# Mutational analysis of a minibinder against a cytochrome c5 family protein

The target was a cytochrome c5 family protein from *Undibacterium*. Its binding site consisted mainly of helical residues, with contributions from neighbouring loops.

Target sequence: MRTLIMAACAATVLAACTPKPATPTAGQISAAETALPADPQIAKIYQRSCIGCHTAVSSTAPIVGFAPAWQPRLQQGMATLVQHAREGYKAMPAKGYCSDCSDQDLQKLIEFMSTTIPAGKDNS

Starting 68-residue minibinder: QEFLENDKYRYPIEVAGKTYYVGGETPLDLFFSLNRVQRDIVDNGPKEEVLEFRRNMRRIIREVDAQQ

Co-folded model of the target and the binder:
Amino acid sequence: MRTLIMAACAATVLAACTPKPATPTAGQISAAETALPADPQIAKIYQRSCIGCHTAVSSTAPIVGFAPAWQPRLQQGMATLVQHAREGYKAMPAKGYCSDCSDQDLQKLIEFMSTTIPAGKDNS
Amino acid sequence: QEFLENDKYRYPIEVAGKTYYVGGETPLDLFFSLNRVQRDIVDNGPKEEVLEFRRNMRRIIREVDAQQ
């Protein structure tokens, strides 16, 4: 007499909602708004083609210096990120409309935007 | 030199006596419009105009983000 009680662990994990996506603080947004690449040529491209979306939370683009957005992307590898930027990806147009940007330019832009800006430090 | 009929967002921006009409139906359209004007100023204008427009861009982005 061995009755199999199937422990149906069909515990539907409801209400354990996905964690609210991390949102940059006002200080992190302020730091992103003031940051510029050190290389003048890259800074010009960044201001021409990238800043309008990569400092706007409602664009859904990863915000400059905001690690929670950039860390998962960096795990895909720089070559993949450059390819996505070159070809366009989701709401990001090909090369951010920088028609004469090289892959090296795109890599330097991604390196700039993906470098974490520490919380609580001024960039002024 | 006017906004489109369907523009929900409508921001006249004055820089150095020139008025730029930045608009969009969605926030993303607006941000592309902001970046397009910034690109024109970077290509054709002095650095102080670039910086003045960036301050306006920052203000407008913050306003739109707060509405979402």

Two binder helices faced the site, which included target Glu33, Arg48, Gly52 and Ala56. Each mutant was made from, and compared with, the best design so far, termed the baseline. All structures and binding effects were computed estimates and would need confirmation by experiment.

## Glutamate in place of Ile61

With glutamate in place of Ile61, the binder was predicted to rank far below the baseline. This second-helix isoleucine had rested against target Gly52 and Ala56, and the mutant had no reliable binding mode. Burying a carboxylate against these small, uncharged residues was probably costly.

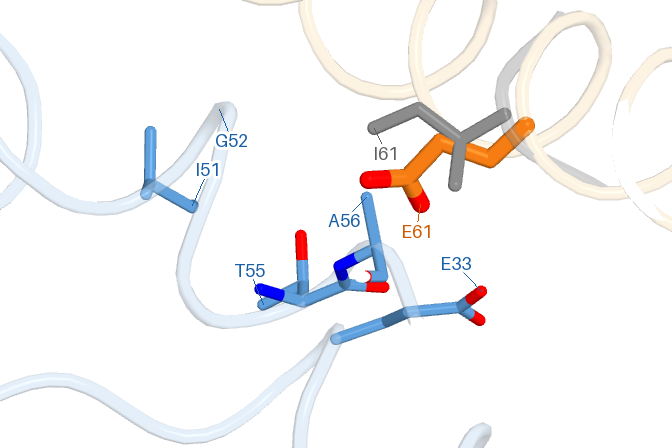
Glutamate (orange) in place of Ile61 (gray), overlaid on the baseline pose, with target Ile51, Gly52 and Ala56 (blue). Only one of the repeated predictions is pictured each time, with dashes for its possible hydrogen bonds; the text follows the consensus of the predictions, so the two can differ.

## Methionine in place of Asn35

Modelling suggested that methionine in place of Asn35 greatly enhanced recognition of the target. In the first helix, asparagine had hydrogen-bonded to the backbone of target Ser49 and Gly52. Methionine packed against both and against target Ile51, perhaps benefiting from its longer reach. Binder Pro27, Arg39 and Met57 also gained contacts, and this mutant became the baseline.

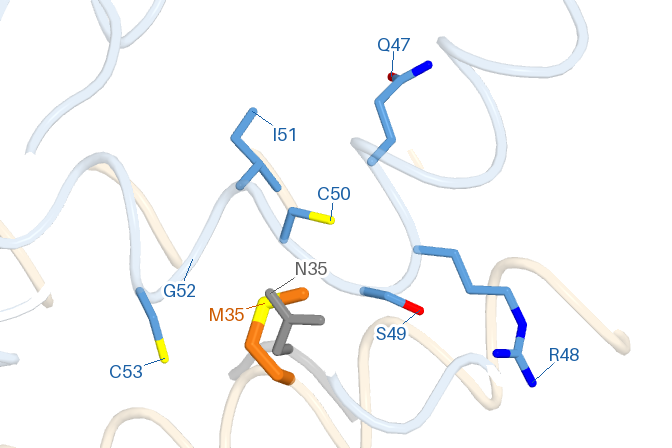
Methionine in place of Asn35, with target Ser49, Ile51 and Gly52.

## Lysine in place of Met57, phenylalanine in place of Arg62

Lysine at 57 and phenylalanine at 62 were introduced together, and predicted affinity worsened sharply. In the second helix, Met57 had touched target Gly52, while Arg62 had formed a salt bridge with target Glu33. No dependable complex emerged, possibly because one mutation buried a charge or the other removed an ion pair.

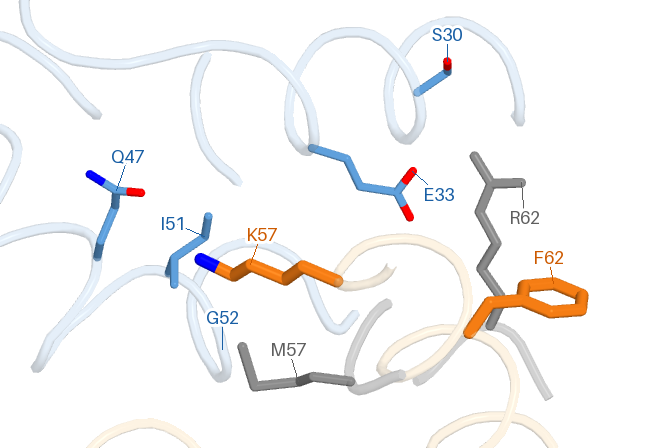
Lysine at 57 and phenylalanine at 62, overlaid on the baseline pose, with target Glu33 and Gly52.

## Alanine in place of Phe31

For alanine in place of Phe31, computed binding strength fell. The first-helix ring had covered target Ala56, Ser58 and Ser59, whereas alanine only grazed target Cys53. Binder Asp65 also lost its packing against target Ala56. A methyl group apparently left this space underfilled.

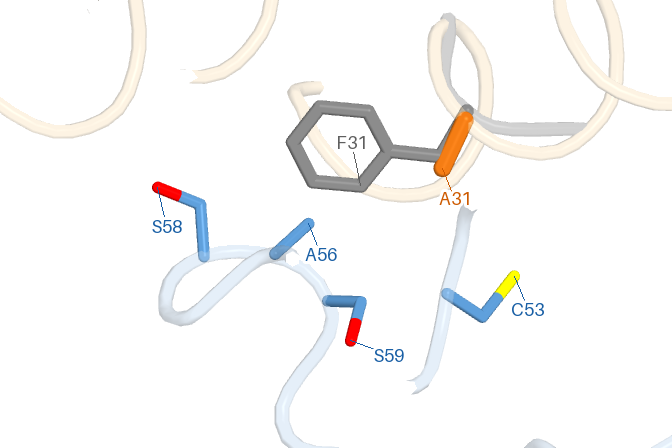
Alanine in place of Phe31, with target Cys53, Ala56, Ser58 and Ser59.

## Valine in place of Met35, leucine in place of Ile61

With valine at 35 and leucine at 61, the binder's predicted standing was far below the baseline. Both original residues had met target Gly52, and the mutant could not be placed reliably. Both replacements were hydrophobic, so valine's shortness or leucine's different branching may have mattered.

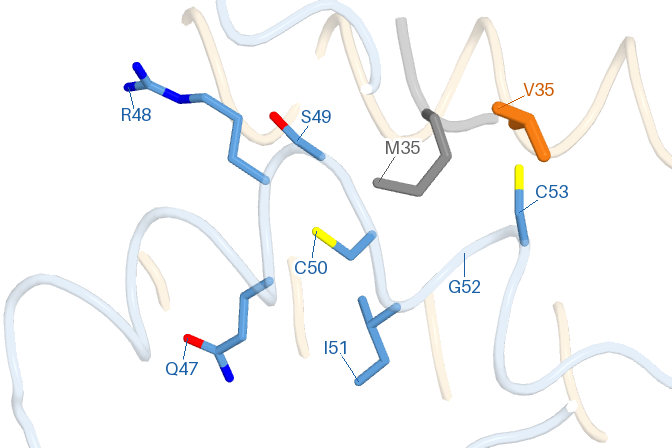
Valine in place of Met35, with target Ser49, Ile51 and Gly52.

## Valine in place of Phe32

The model indicated that valine in place of Phe32 severely hindered recognition. In the baseline, this first-helix ring lay against target Pro93, whereas valine touched target Tyr97. Aromatic faces pack well on proline, and the smaller side chain presumably could not compensate.

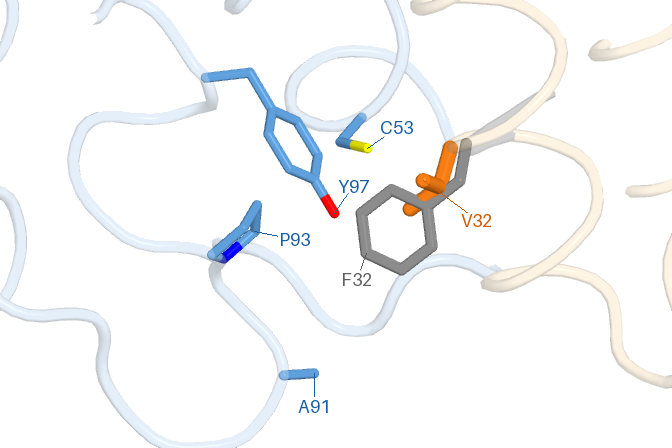
Valine in place of Phe32, with target Pro93 and Tyr97.

## Asparagine in place of Ile61, histidine in place of Val64

Asparagine at 61 was combined with histidine at 64, and expected affinity dropped steeply. The bound arrangement became uncertain. Binder Val64 had only brushed target Ser58, so lost nonpolar packing at 61 seemed the likelier cause, although the mutations were not separated.

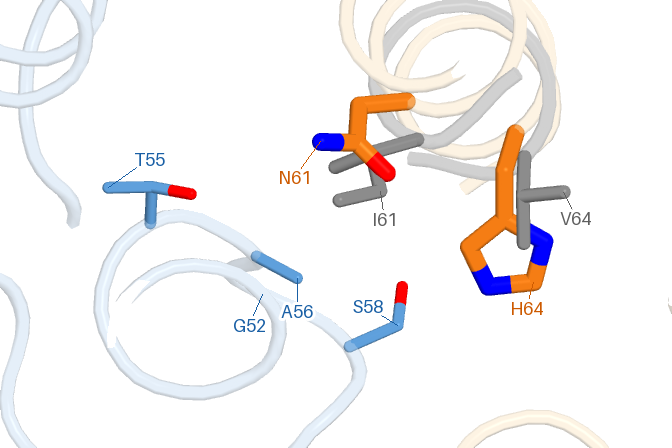
Asparagine at 61 and histidine at 64, overlaid on the baseline pose, with target Gly52, Ala56 and Ser58.

## Isoleucine in place of Leu28, alanine in place of Arg39

For isoleucine at 28 with alanine at 39, both in the first helix, modelled binding weakened greatly. Isoleucine preserved the contact with target Ser59. Alanine still touched target Arg48 and removed a like charge beside it, but no longer reached target Tyr97. Contacts also shifted at binder Pro27, Phe31, Phe32 and Val42, with gains and losses that did not clearly explain the decline.

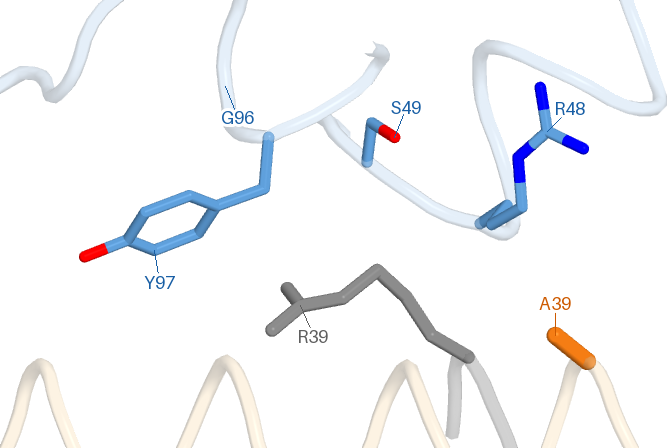
Alanine in place of Arg39, with target Arg48 and Tyr97.

## Methionine in place of Phe31, tryptophan in place of Ile61

With methionine at 31 and tryptophan at 61, the mutant was predicted to fall far behind the baseline. Both original residues had contacted target Ala56, and no convincing complex remained. Losing the phenyl ring or crowding the site with an indole could have been responsible.

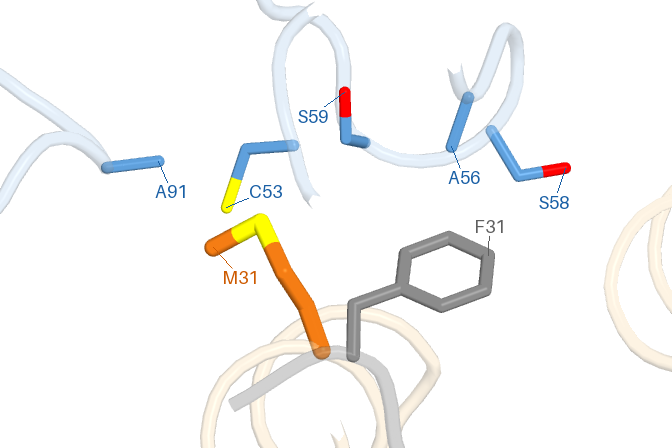
Methionine in place of Phe31, with target Ala56, Ser58 and Ser59.

## Alanine in place of Gln38, arginine in place of Gln68

Calculations suggested that alanine at 38 with arginine at 68 strongly impaired recognition. In the first helix, Gln38 had hydrogen-bonded to the backbone of target Gln47, while the binder's terminal Gln68 had scarcely reached target Ser58. The mutant's placement was unresolved, so loss of that hydrogen bond was only a plausible explanation.

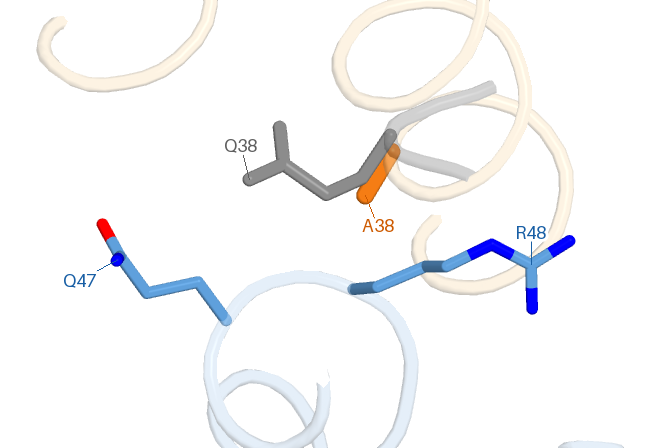
Alanine in place of Gln38, overlaid on the baseline pose, with target Gln47 and Arg48.

## Threonine in place of Met57, arginine in place of Ile61

Threonine at 57 was paired with arginine at 61, and computed affinity deteriorated markedly. Both original side chains had packed against target Gly52. The mutant lacked a trustworthy orientation, consistent with this patch disfavouring polar or charged groups from the second helix.

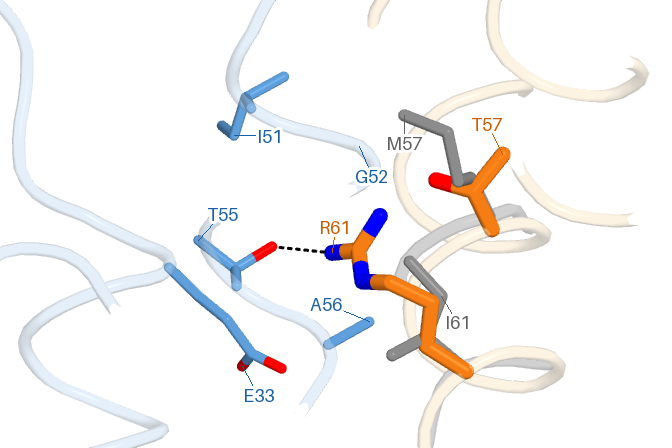
Arginine at 61 and threonine at 57, with target Ile51, Gly52 and Ala56.

## Histidine in place of Arg58, tryptophan in place of Ile61

For histidine at 58 with tryptophan at 61, predicted binding strength shrank drastically. Binder Arg58 had lain against target Glu33, and the mutant had no well-defined binding mode. Tryptophan may again have been too bulky, though histidine's shorter, mostly neutral side chain could also have contributed.

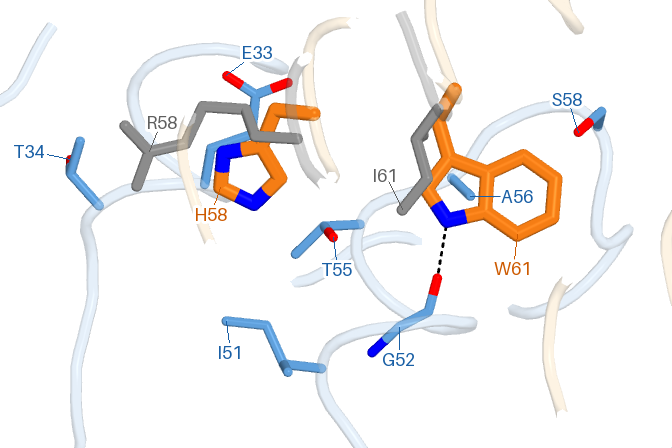
Tryptophan at 61 and histidine at 58, with target Glu33, Gly52 and Ala56.

## Glutamate in place of Asp65

With glutamate in place of Asp65, the binder was expected to rank far below the baseline. This second-helix aspartate had packed against target Ala56 and Val57, hydrogen-bonding to the target backbone at Val57 and Ser58 and to that serine's side chain. The mutant kept the charge but could not be positioned with confidence, suggesting that these bonds required a precise length.

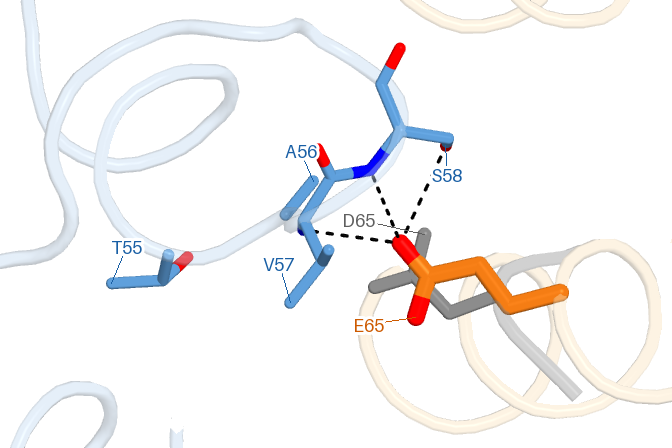
Glutamate in place of Asp65, with target Ala56, Val57 and Ser58.

## Leucine in place of Asp65

Modelling suggested that leucine in place of Asp65 greatly hindered recognition. No reliable complex was obtained. Leucine branches like aspartate, but its side chain cannot hydrogen-bond to target Val57 or Ser58, so shape alone appeared insufficient.

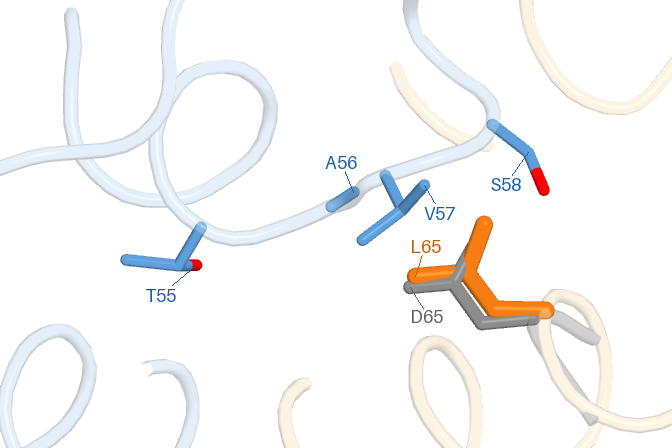
Leucine in place of Asp65, overlaid on the baseline pose, with target Val57 and Ser58.

## Leucine in place of Asp43

Leucine was introduced in place of Asp43, and predicted affinity worsened severely. This first-helix aspartate had formed a salt bridge with target Arg48. The mutant's bound geometry was uncertain, probably because the arginine had lost its charge partner.

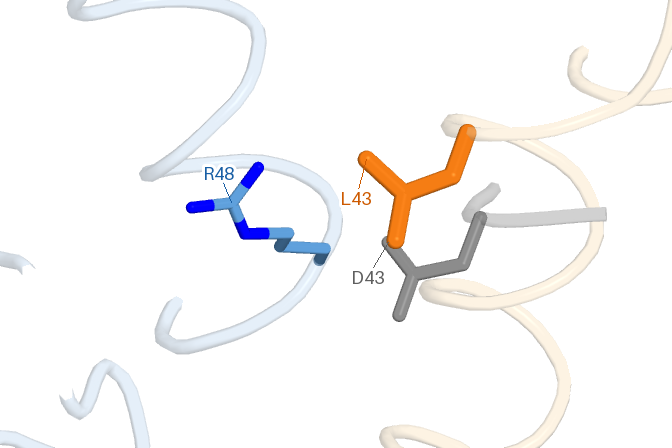
Leucine in place of Asp43, with target Arg48.

## Glutamine in place of Met35, alanine in place of Arg39

For glutamine at 35 with alanine at 39, computed binding strength grew. Glutamine retained methionine's packing against target Ser49 and added hydrogen bonds to the backbone of target Gln47, Arg48, Ile51 and Gly52, apparently combining reach with a useful amide. Alanine removed a positive charge beside target Arg48, against which binder Asp43 now also packed. Neither mutation was tested alone, and alanine had earlier accompanied a large loss, so its contribution remained unclear. Both were carried forward.

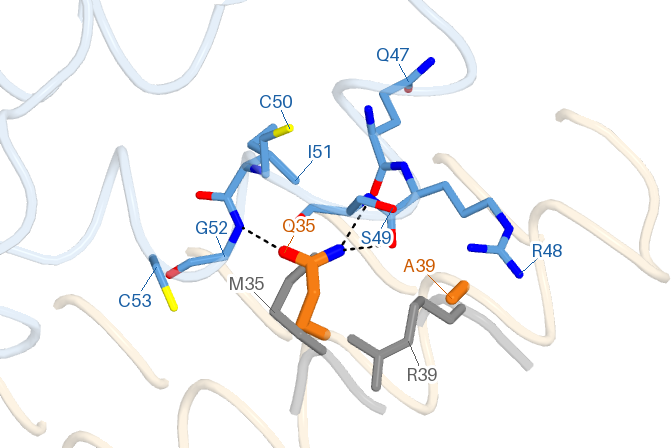
Glutamine at 35 and alanine at 39, with target Gln47, Arg48, Ile51 and Gly52.

## Glutamine in place of Asn35, alanine in place of Arg39: the resulting design

The best design overall differed from the start at these two positions. It had a confidently modelled interface and was predicted to rank far above the starting binder.

Final sequence: QEFLENDKYRYPIEVAGKTYYVGGETPLDLFFSLQRVQADIVDNGPKEEVLEFRRNMRRIIREVDAQQ

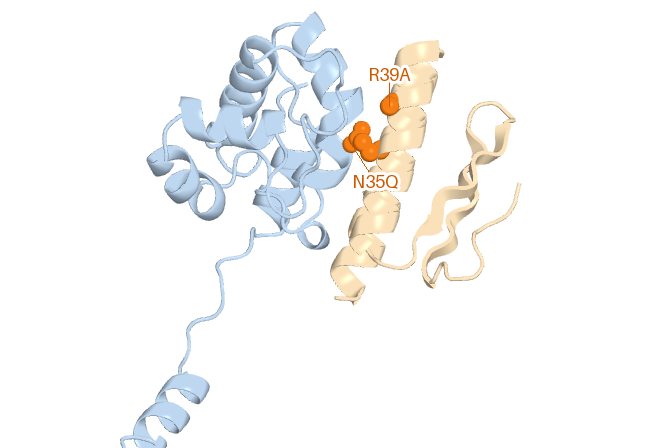
The final complex, with the target pale blue, the binder pale orange, and binder Gln35 and Ala39 as orange spheres.

The predictions favoured a long, unbranched side chain at binder position 35, with glutamine, alongside Ala39, faring best against the target backbone from Gln47 to Gly52. Around it, they favoured aromatic rings at 31 and 32, facing target Ala56 and Pro93 respectively, and isoleucine at 61 over target Gly52 and Ala56. Two binder aspartates appeared to anchor the interface: Asp43 paired with target Arg48, and Asp65 hydrogen-bonded to target Val57 and Ser58.

The predictions argued against shrinking either ring, making either aspartate hydrophobic, lengthening Asp65 or placing a negative charge at 61. Other replacements at 61 also fared poorly, although that evidence came only from double mutants.